Q: The target is a phage structural protein from Piscirickettsia salmonis, with this sequence: MSTTSIIPTDTIIIFGAIQITGFAEGSYIKVKRNKKEWNQKIGAYGDMTRIRNLDQSGTITITLQRGMSCNQLLSGIKQIDSQTGNGVYPILIKTGDTTIGAGEHAYITGWPEFEGSTEVTNIEWEFFVADLEMNIGAS

The starting design is a 65-residue minibinder: SKRELRRAFLRFLRKMTRRLRELLRFMAANPDDVAAQNRAFDAFLAKNDKDQAEILRMIEEYKRQ

Backbone model:
């Protein structure tokens, strides 16, 4: 698993046209690659070979307070995606002057789960990113 | 109306998505020029902030009807 980081205070996420900022106390941002880059194979004589996994897909998970205006915009994109199949957009994650992650093909994987059990909760949005470029060590 | 809002939202999405793709290409083409990347990003944010505020205003106006 690739390293994930949560940087709530000075992070800007742009998904398509939607600028997601103003993360509240208790919000989080998780960015990860979906597959290990390297796997190993141990041969009959104990030798090791590393095998590179070329799957560069990633997952971005964020939480927003229920009242944030960004929720309306993300819901609009998800509605259009559900109605038309047009929901793939570029995504960019920047913290301060450092780009943490980027990808040209991302989409919202499903409607946020809410309801039922909790009264004042954050809304969790999940994005799949086909080719996620990560730059976590540069901050 | 609902139709007008949907058309405006789609125009907003198309326009800003094109700008974001242009920004990403610029950053990839200039990987060592962090200052130029940050200037391009700030220009993108300025345009996005105005257009996003307009869409949010239209959504609020529609909900009052």
């Amino acid at each position: 698993m690739s390293t994930t980081s949560i940087i709530p205070t000075d992070t800007i996420i742009i998904f398509g046209a939607i600028q997601i900022t103003g993360f509240a106390e208790g919000s989080y941002i998780k960015v990860k690659r979906n597959k290990k880059e390297w796997n190993q194979k141990i041969g009959a004589y104990g030798d090791m070979t590393r095998i590179r996994n070329l799957d560069q897909s990633g997952t971005i998970t964020i939480t927003l307070q229920r009242g944030m205006s960004c929720n309306q915009l993300l819901s609009g994109i998800k509605q259009i995606d559900s109605q038309t199949g047009n929901g793939v957009y570029p995504i960019l994650i920047k913290t301060g002057d450092t780009t943490i992650g980027a990808g040209e093909h991302a989409y919202i994987t499903g409607w946020p789960e809410f309801e039922g059990s909790t009264e004042v909760t954050n809304i969790e949005w999940e994005f799949f990113v086909a080719d996620l470029e990560m730059n976590i060590g540069a901050s | 109306s609902k139709r007008e809002l949907r058309r405006a939202f789609l125009r907003f999405l198309r326009k800003m998505t094109r700008r974001l793709r242009e920004l990403l290409r610029f950053m990839a083409a200039n990987p060592d020029d962090v200052a130029a990347q940050n200037r391009a990003f700030d220009a993108f944010l300025a345009k996005n902030d105005k257009d996003q505020a307009e869409i949010l205003r239209m959504i609020e106006e529609y909900k009052r009807q």

How does it sit on the target?

A: It lays two helices against the surface. On binder helix 1, F9 rests on the target's helical residues L73, G76, I77 and I80, while binder L20 meets target I14, G16, P90 and L92. On helix 2, binder F41 and F44 cover the target's strands, and binder N38, N48 and Q52 hydrogen-bond to target K94, the A17 backbone and the Q19 backbone, respectively. All structures and binding outcomes here are a model's predictions, not laboratory measurements.

Q: Each mutant is compared with the reference, meaning the best design so far. What does L20H+A35R+F41Y+L56T do to the starting design?

A: It is predicted to bind better and becomes the reference, with all four mutations carried forward. Binder H20 keeps leucine's contacts with target I14 and P90, trades L92 for I91, and hydrogen-bonds to the G16 backbone. Nearby, binder T17 gains contact with target G16 and a bond to the A17 backbone. Histidine can both pack and hydrogen-bond, which may suit a spot where loop backbone borders nonpolar side chains.

On helix 2, binder Y41 keeps target L92 and K94 but shifts from I12 to I14. Binder R35, like the alanine before it, has no stable contact. Binder T56 only grazes target S69 and L73, and binder K63 loses its bond to target Q72. This mutant alone cannot show which mutation helps.

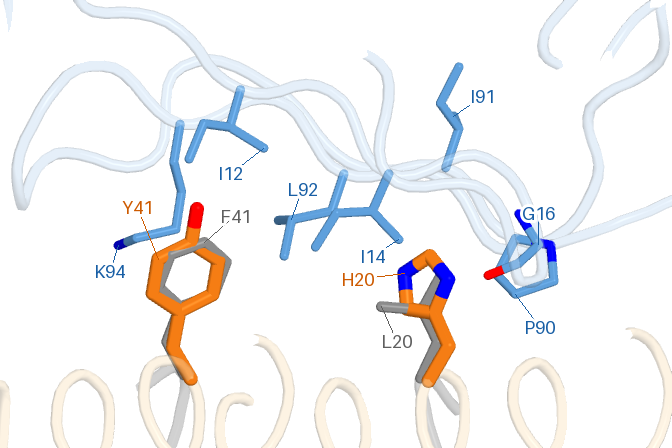
L20H and F41Y, with old side chains in gray, new ones in orange, and target residues including I14, G16, P90 and K94 in blue. Throughout, dashed lines are the polar contacts of just the one model drawn; a bond that most other predictions lack is treated as absent in the text.

Q: What about F44N, on helix 2?

A: It is predicted to impair binding severely. Binder F44 lies against target I14, and with asparagine there the model cannot place the binder confidently. A small polar amide is probably a poor cover for this hydrophobic strand residue.

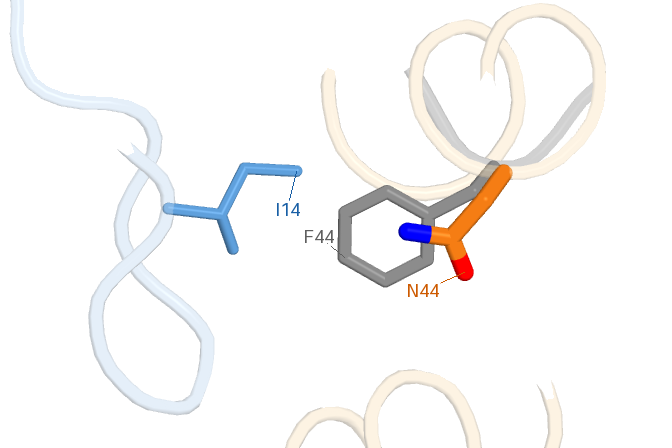
F44N beside target I14.

Q: How does L23F fare, on helix 1?

A: By the model, it is far less likely to bind. Either side chain only brushes target L92, yet binder T17 loses its contacts with target G16 and P90 and its bond to the A17 backbone. The bulkier ring may disturb how the helix is seated.

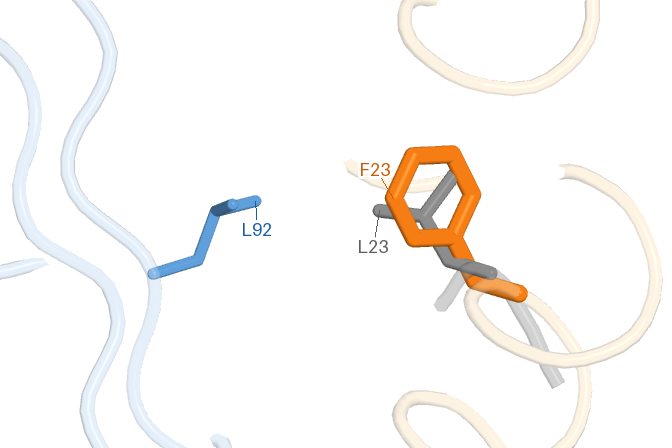
L23F near target L92.

Q: And L23G at the same position?

A: This too is predicted to bind much worse. The light touch on target L92 disappears, and neighboring binder L24 also loses its hold on that residue. Glycine removes the side chain and tends to loosen helices. Since both larger and smaller replacements do poorly, leucine may be supporting the binder's own shape.

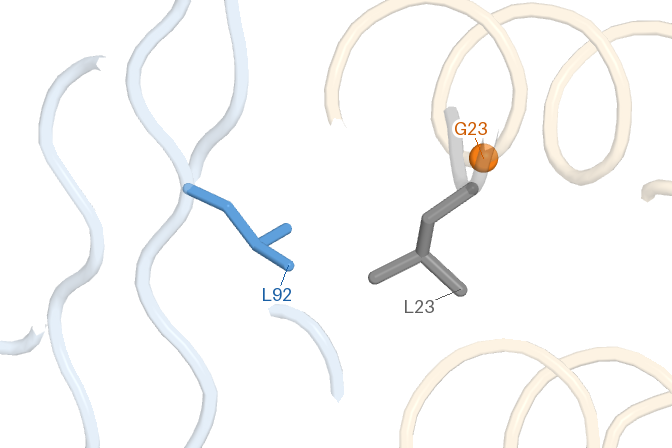
L23G near target L92.

Q: What happens with H20T?

A: Predicted binding is much worse. Binder H20 packs against target I14, P90 and I91 while bonding to the G16 backbone, whereas the threonine mutant has no reliable placement. Threonine can hydrogen-bond too, but is perhaps too short to do both jobs.

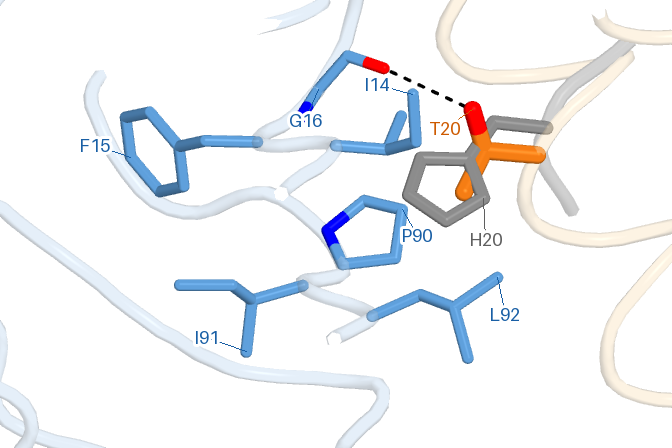
H20T among target I14, G16, P90 and I91.

Q: What comes of L13M+L24Y+Y41L+I55G?

A: The combination is predicted to bind worse, so the reference stays. Binder residue 13 moves from target I77 to I18 and Y89, and binder residue 24 leaves target L92 for A102, G103 and E104. Binder L41 retains target K94 but gives up I14 and L92. Binder G55, like the isoleucine, hardly reaches target L73.

Binder R6 and L10 pick up contacts, while binder F9, F12 and T17 shed some. Uncovering the hydrophobic strand residues could be the cost, but no single mutation can be blamed.

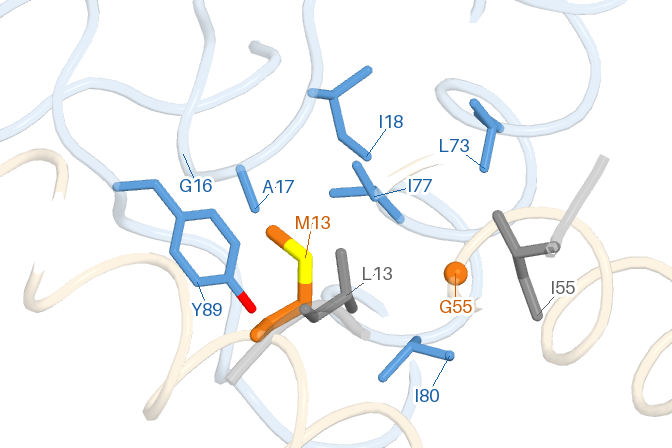
L13M and I55G with target I18, L73, I77 and Y89.

Q: What if H20L restores the original leucine?

A: The reversal is predicted to impair binding greatly. Leucine still packs against target I14, G16, P90 and L92, but its side chain cannot bond to the G16 backbone. Binder T17 also loses its hold on target G16 and A17, and binder M27 leaves target L92, although binder N48 gains a bond to target Q19. This isolates histidine as important in the reference, probably because it secures the target's loop.

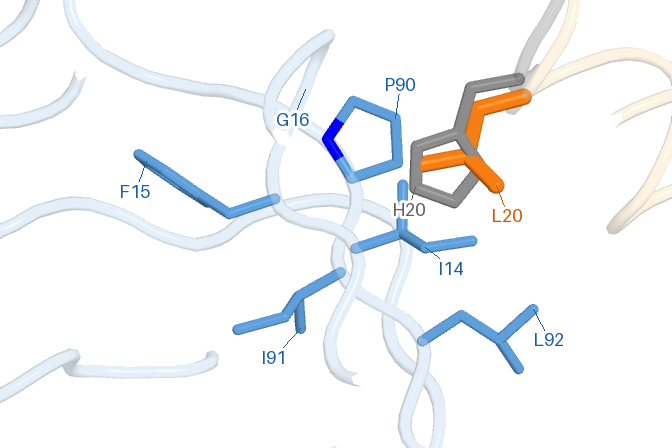
H20L among target I14, G16, P90 and L92.

Q: How about L13M+R21Q+L23Y+Y41K?

A: The model makes this mutant far less likely to bind. In the reference, binder L13 meets target I77, binder R21 meets target P90, binder L23 skims target L92, and binder Y41 covers target I14, L92 and K94. The mutant yields no trustworthy arrangement, so there are no new contacts to compare, and the four effects cannot be separated.

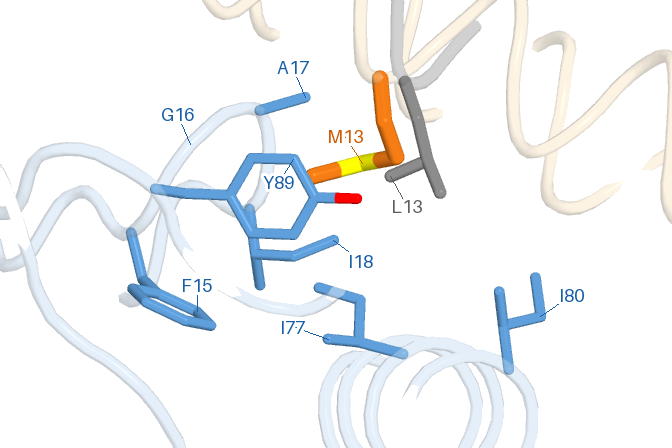
L13M with target A17, I18, I77 and Y89.

Q: What does L24F do?

A: It is predicted to bind far worse. Binder L24 sits on target L92, and with phenylalanine the position of the binder becomes uncertain. Both side chains are hydrophobic, which suggests that size and shape matter here.

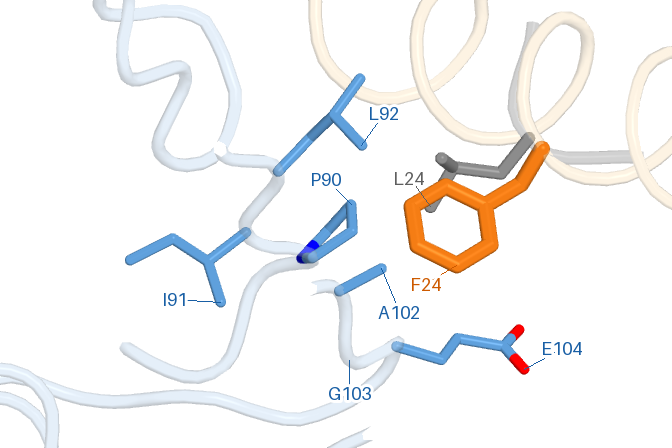
L24F near target P90, L92, G103 and E104.

Q: And F12Y+L23M+L45K+I59Q?

A: Together they are predicted to impair binding heavily. Binder Y12 adds a bond to the target's A17 backbone but loses I18. Binder K45 bonds to target Q19, where leucine packed against I12 and Q19. Binder positions 23 and 59 remain marginal. Helix 1 gains contacts with target E104, but binder T17 lets go of target G16 and A17, and binder F9 of target G76. The new polar contacts apparently do not repay these losses, though the responsible mutation is unclear.

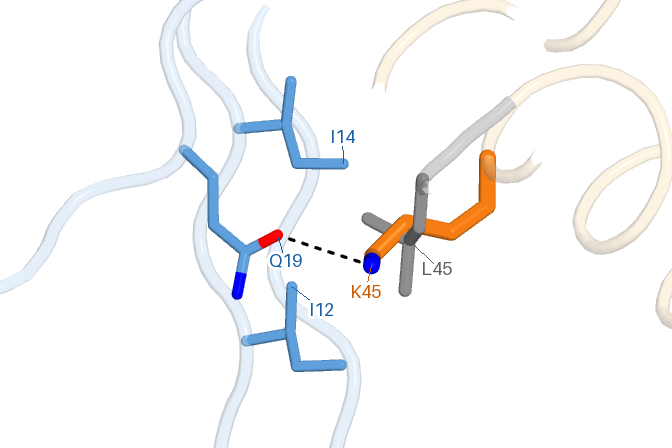
L45K with target I12, I14 and Q19.

Q: What is the effect of Q52D, on helix 2?

A: Binding becomes much less likely, by the model. Binder Q52 bonds to the target's Q19 backbone and lies against Q19 and L73, while aspartate makes no lasting contact. It is shorter, negatively charged and lacks glutamine's hydrogen-bond donor, any of which could matter. Binder F9 and F12 also lose contacts, despite some gains elsewhere on helix 1.

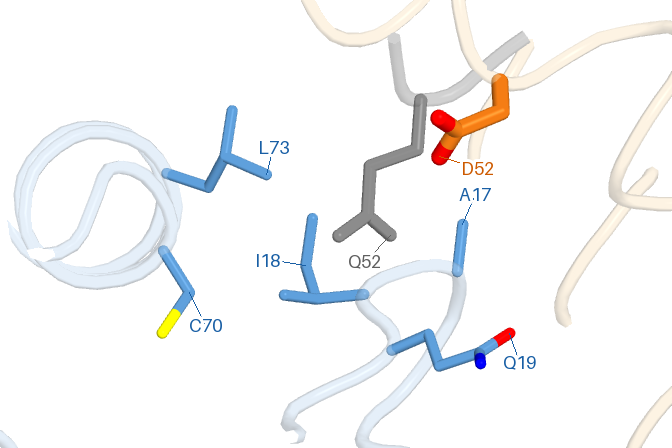
Q52D with target I18, Q19 and L73.

Q: How does L24Q compare with the reference?

A: It is predicted to bind much worse. The leucine resting on target L92 becomes a polar residue, and the model finds no convincing way to seat the binder. Taken with the aromatic replacements, this suggests that binder position 24 favors a moderately sized aliphatic side chain.

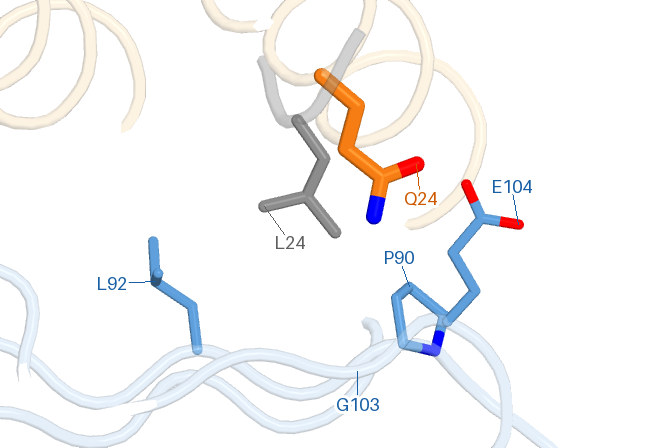
L24Q laid onto the earlier design's pose, near target P90, L92, G103 and E104.

Q: What about K2R, at the start of helix 1?

A: It is predicted to improve binding, and this mutant becomes the reference. Neither lysine nor arginine has a persistent contact with the target, so the contacts do not explain the gain.

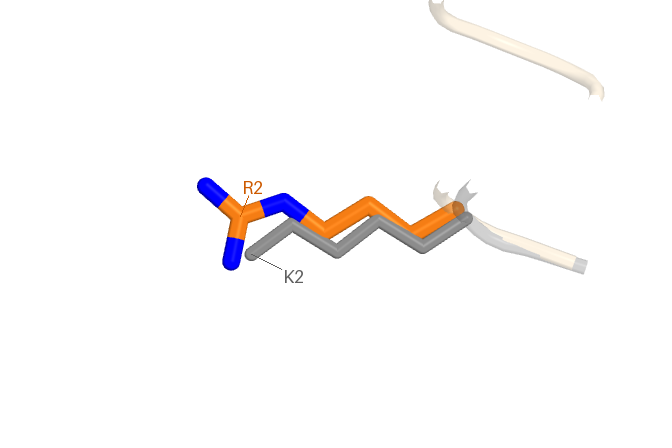
K2R, with no target residue close enough to be drawn.

Q: With binder R2 in place, what does H20L do?

A: Once more, it is predicted to bind far worse, so histidine stays. The bond to the target's G16 backbone vanishes, binder T17 again releases target G16 and A17, and binder M27 loses target L92. The repeated pattern supports the idea that binder H20 and T17 hold this loop together.

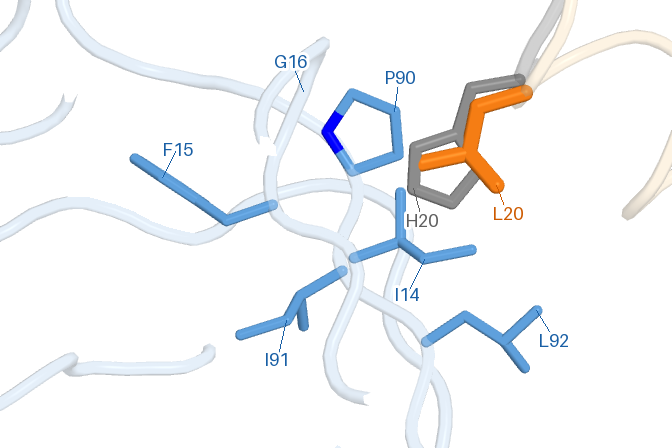
H20L with target I14, G16, P90 and I91.

Q: What happens with M16N, on helix 1?

A: By the model, it is more likely to bind, and it becomes the reference. Asparagine lies against target A17 just as methionine does. A smaller polar side chain may suit the edge of this loop, but no new contact accounts for the difference.

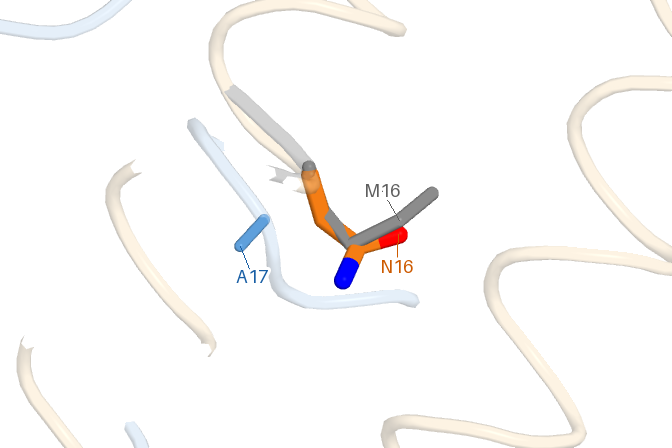
M16N beside target A17.

Q: And F9T?

A: That is predicted to impair binding sharply, so phenylalanine is kept. Its ring spans target L73, G76, I77 and I80, whereas threonine scarcely reaches I80. Target G76 has no side chain, which plausibly leaves a hollow for a large ring to fill. Helix 2 also loses contacts with target Q19 and L73, and a new salt bridge from binder R25 to target E104 does not appear to compensate.

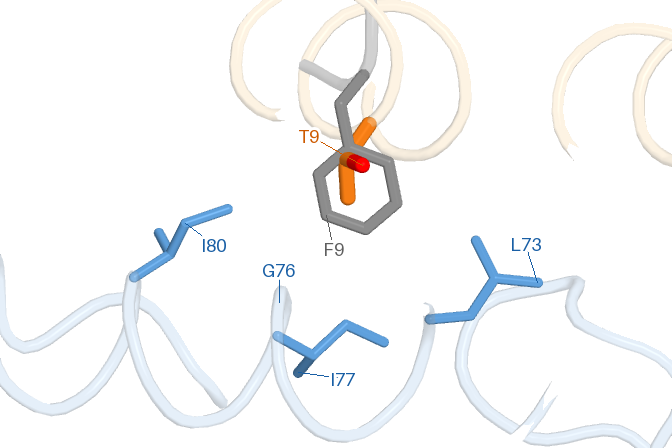
F9T against target L73, G76, I77 and I80.

Q: Which design comes out best overall?

A: The one carrying K2R+M16N+L20H+A35R+F41Y+L56T. It is predicted to bind far better than the start, with a confidently modelled interface. Its sequence is: SRRELRRAFLRFLRKNTRRHRELLRFMAANPDDVRAQNRAYDAFLAKNDKDQAEITRMIEEYKRQ

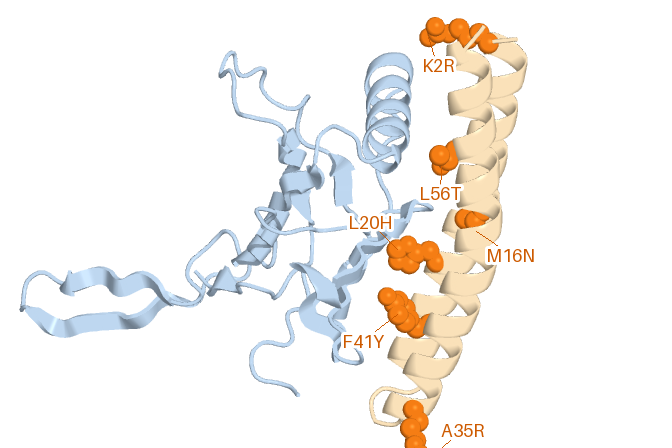
The whole final complex, with the target in pale blue, the binder in pale orange, and side chains that differ from the start as orange spheres.

Q: So what does this target want from a binder?

A: The predictions favor hydrophobic cover combined with hydrogen bonds to the target's backbone. For cover, they favor a large ring at binder position 9 over target G76, leucine at binder 24 against target L92, and phenylalanine at binder 44 on target I14. Binder Y41 covers the same strands, though its effect is never isolated. For hydrogen bonds, they favor binder H20 at target G16, binder T17 at target A17, and binder Q52 at target Q19.

They also prefer leucine at binder 23, arginine at 2 and asparagine at 16, for reasons that direct contacts leave open. They weigh against small polar residues at binder 9 or 44, leucine or threonine at 20, phenylalanine or glycine at 23, aromatic or polar residues at 24, and aspartate at 52. New contacts around target E104 appear only in mutants predicted to bind worse, so they seem a poor trade for the central ones.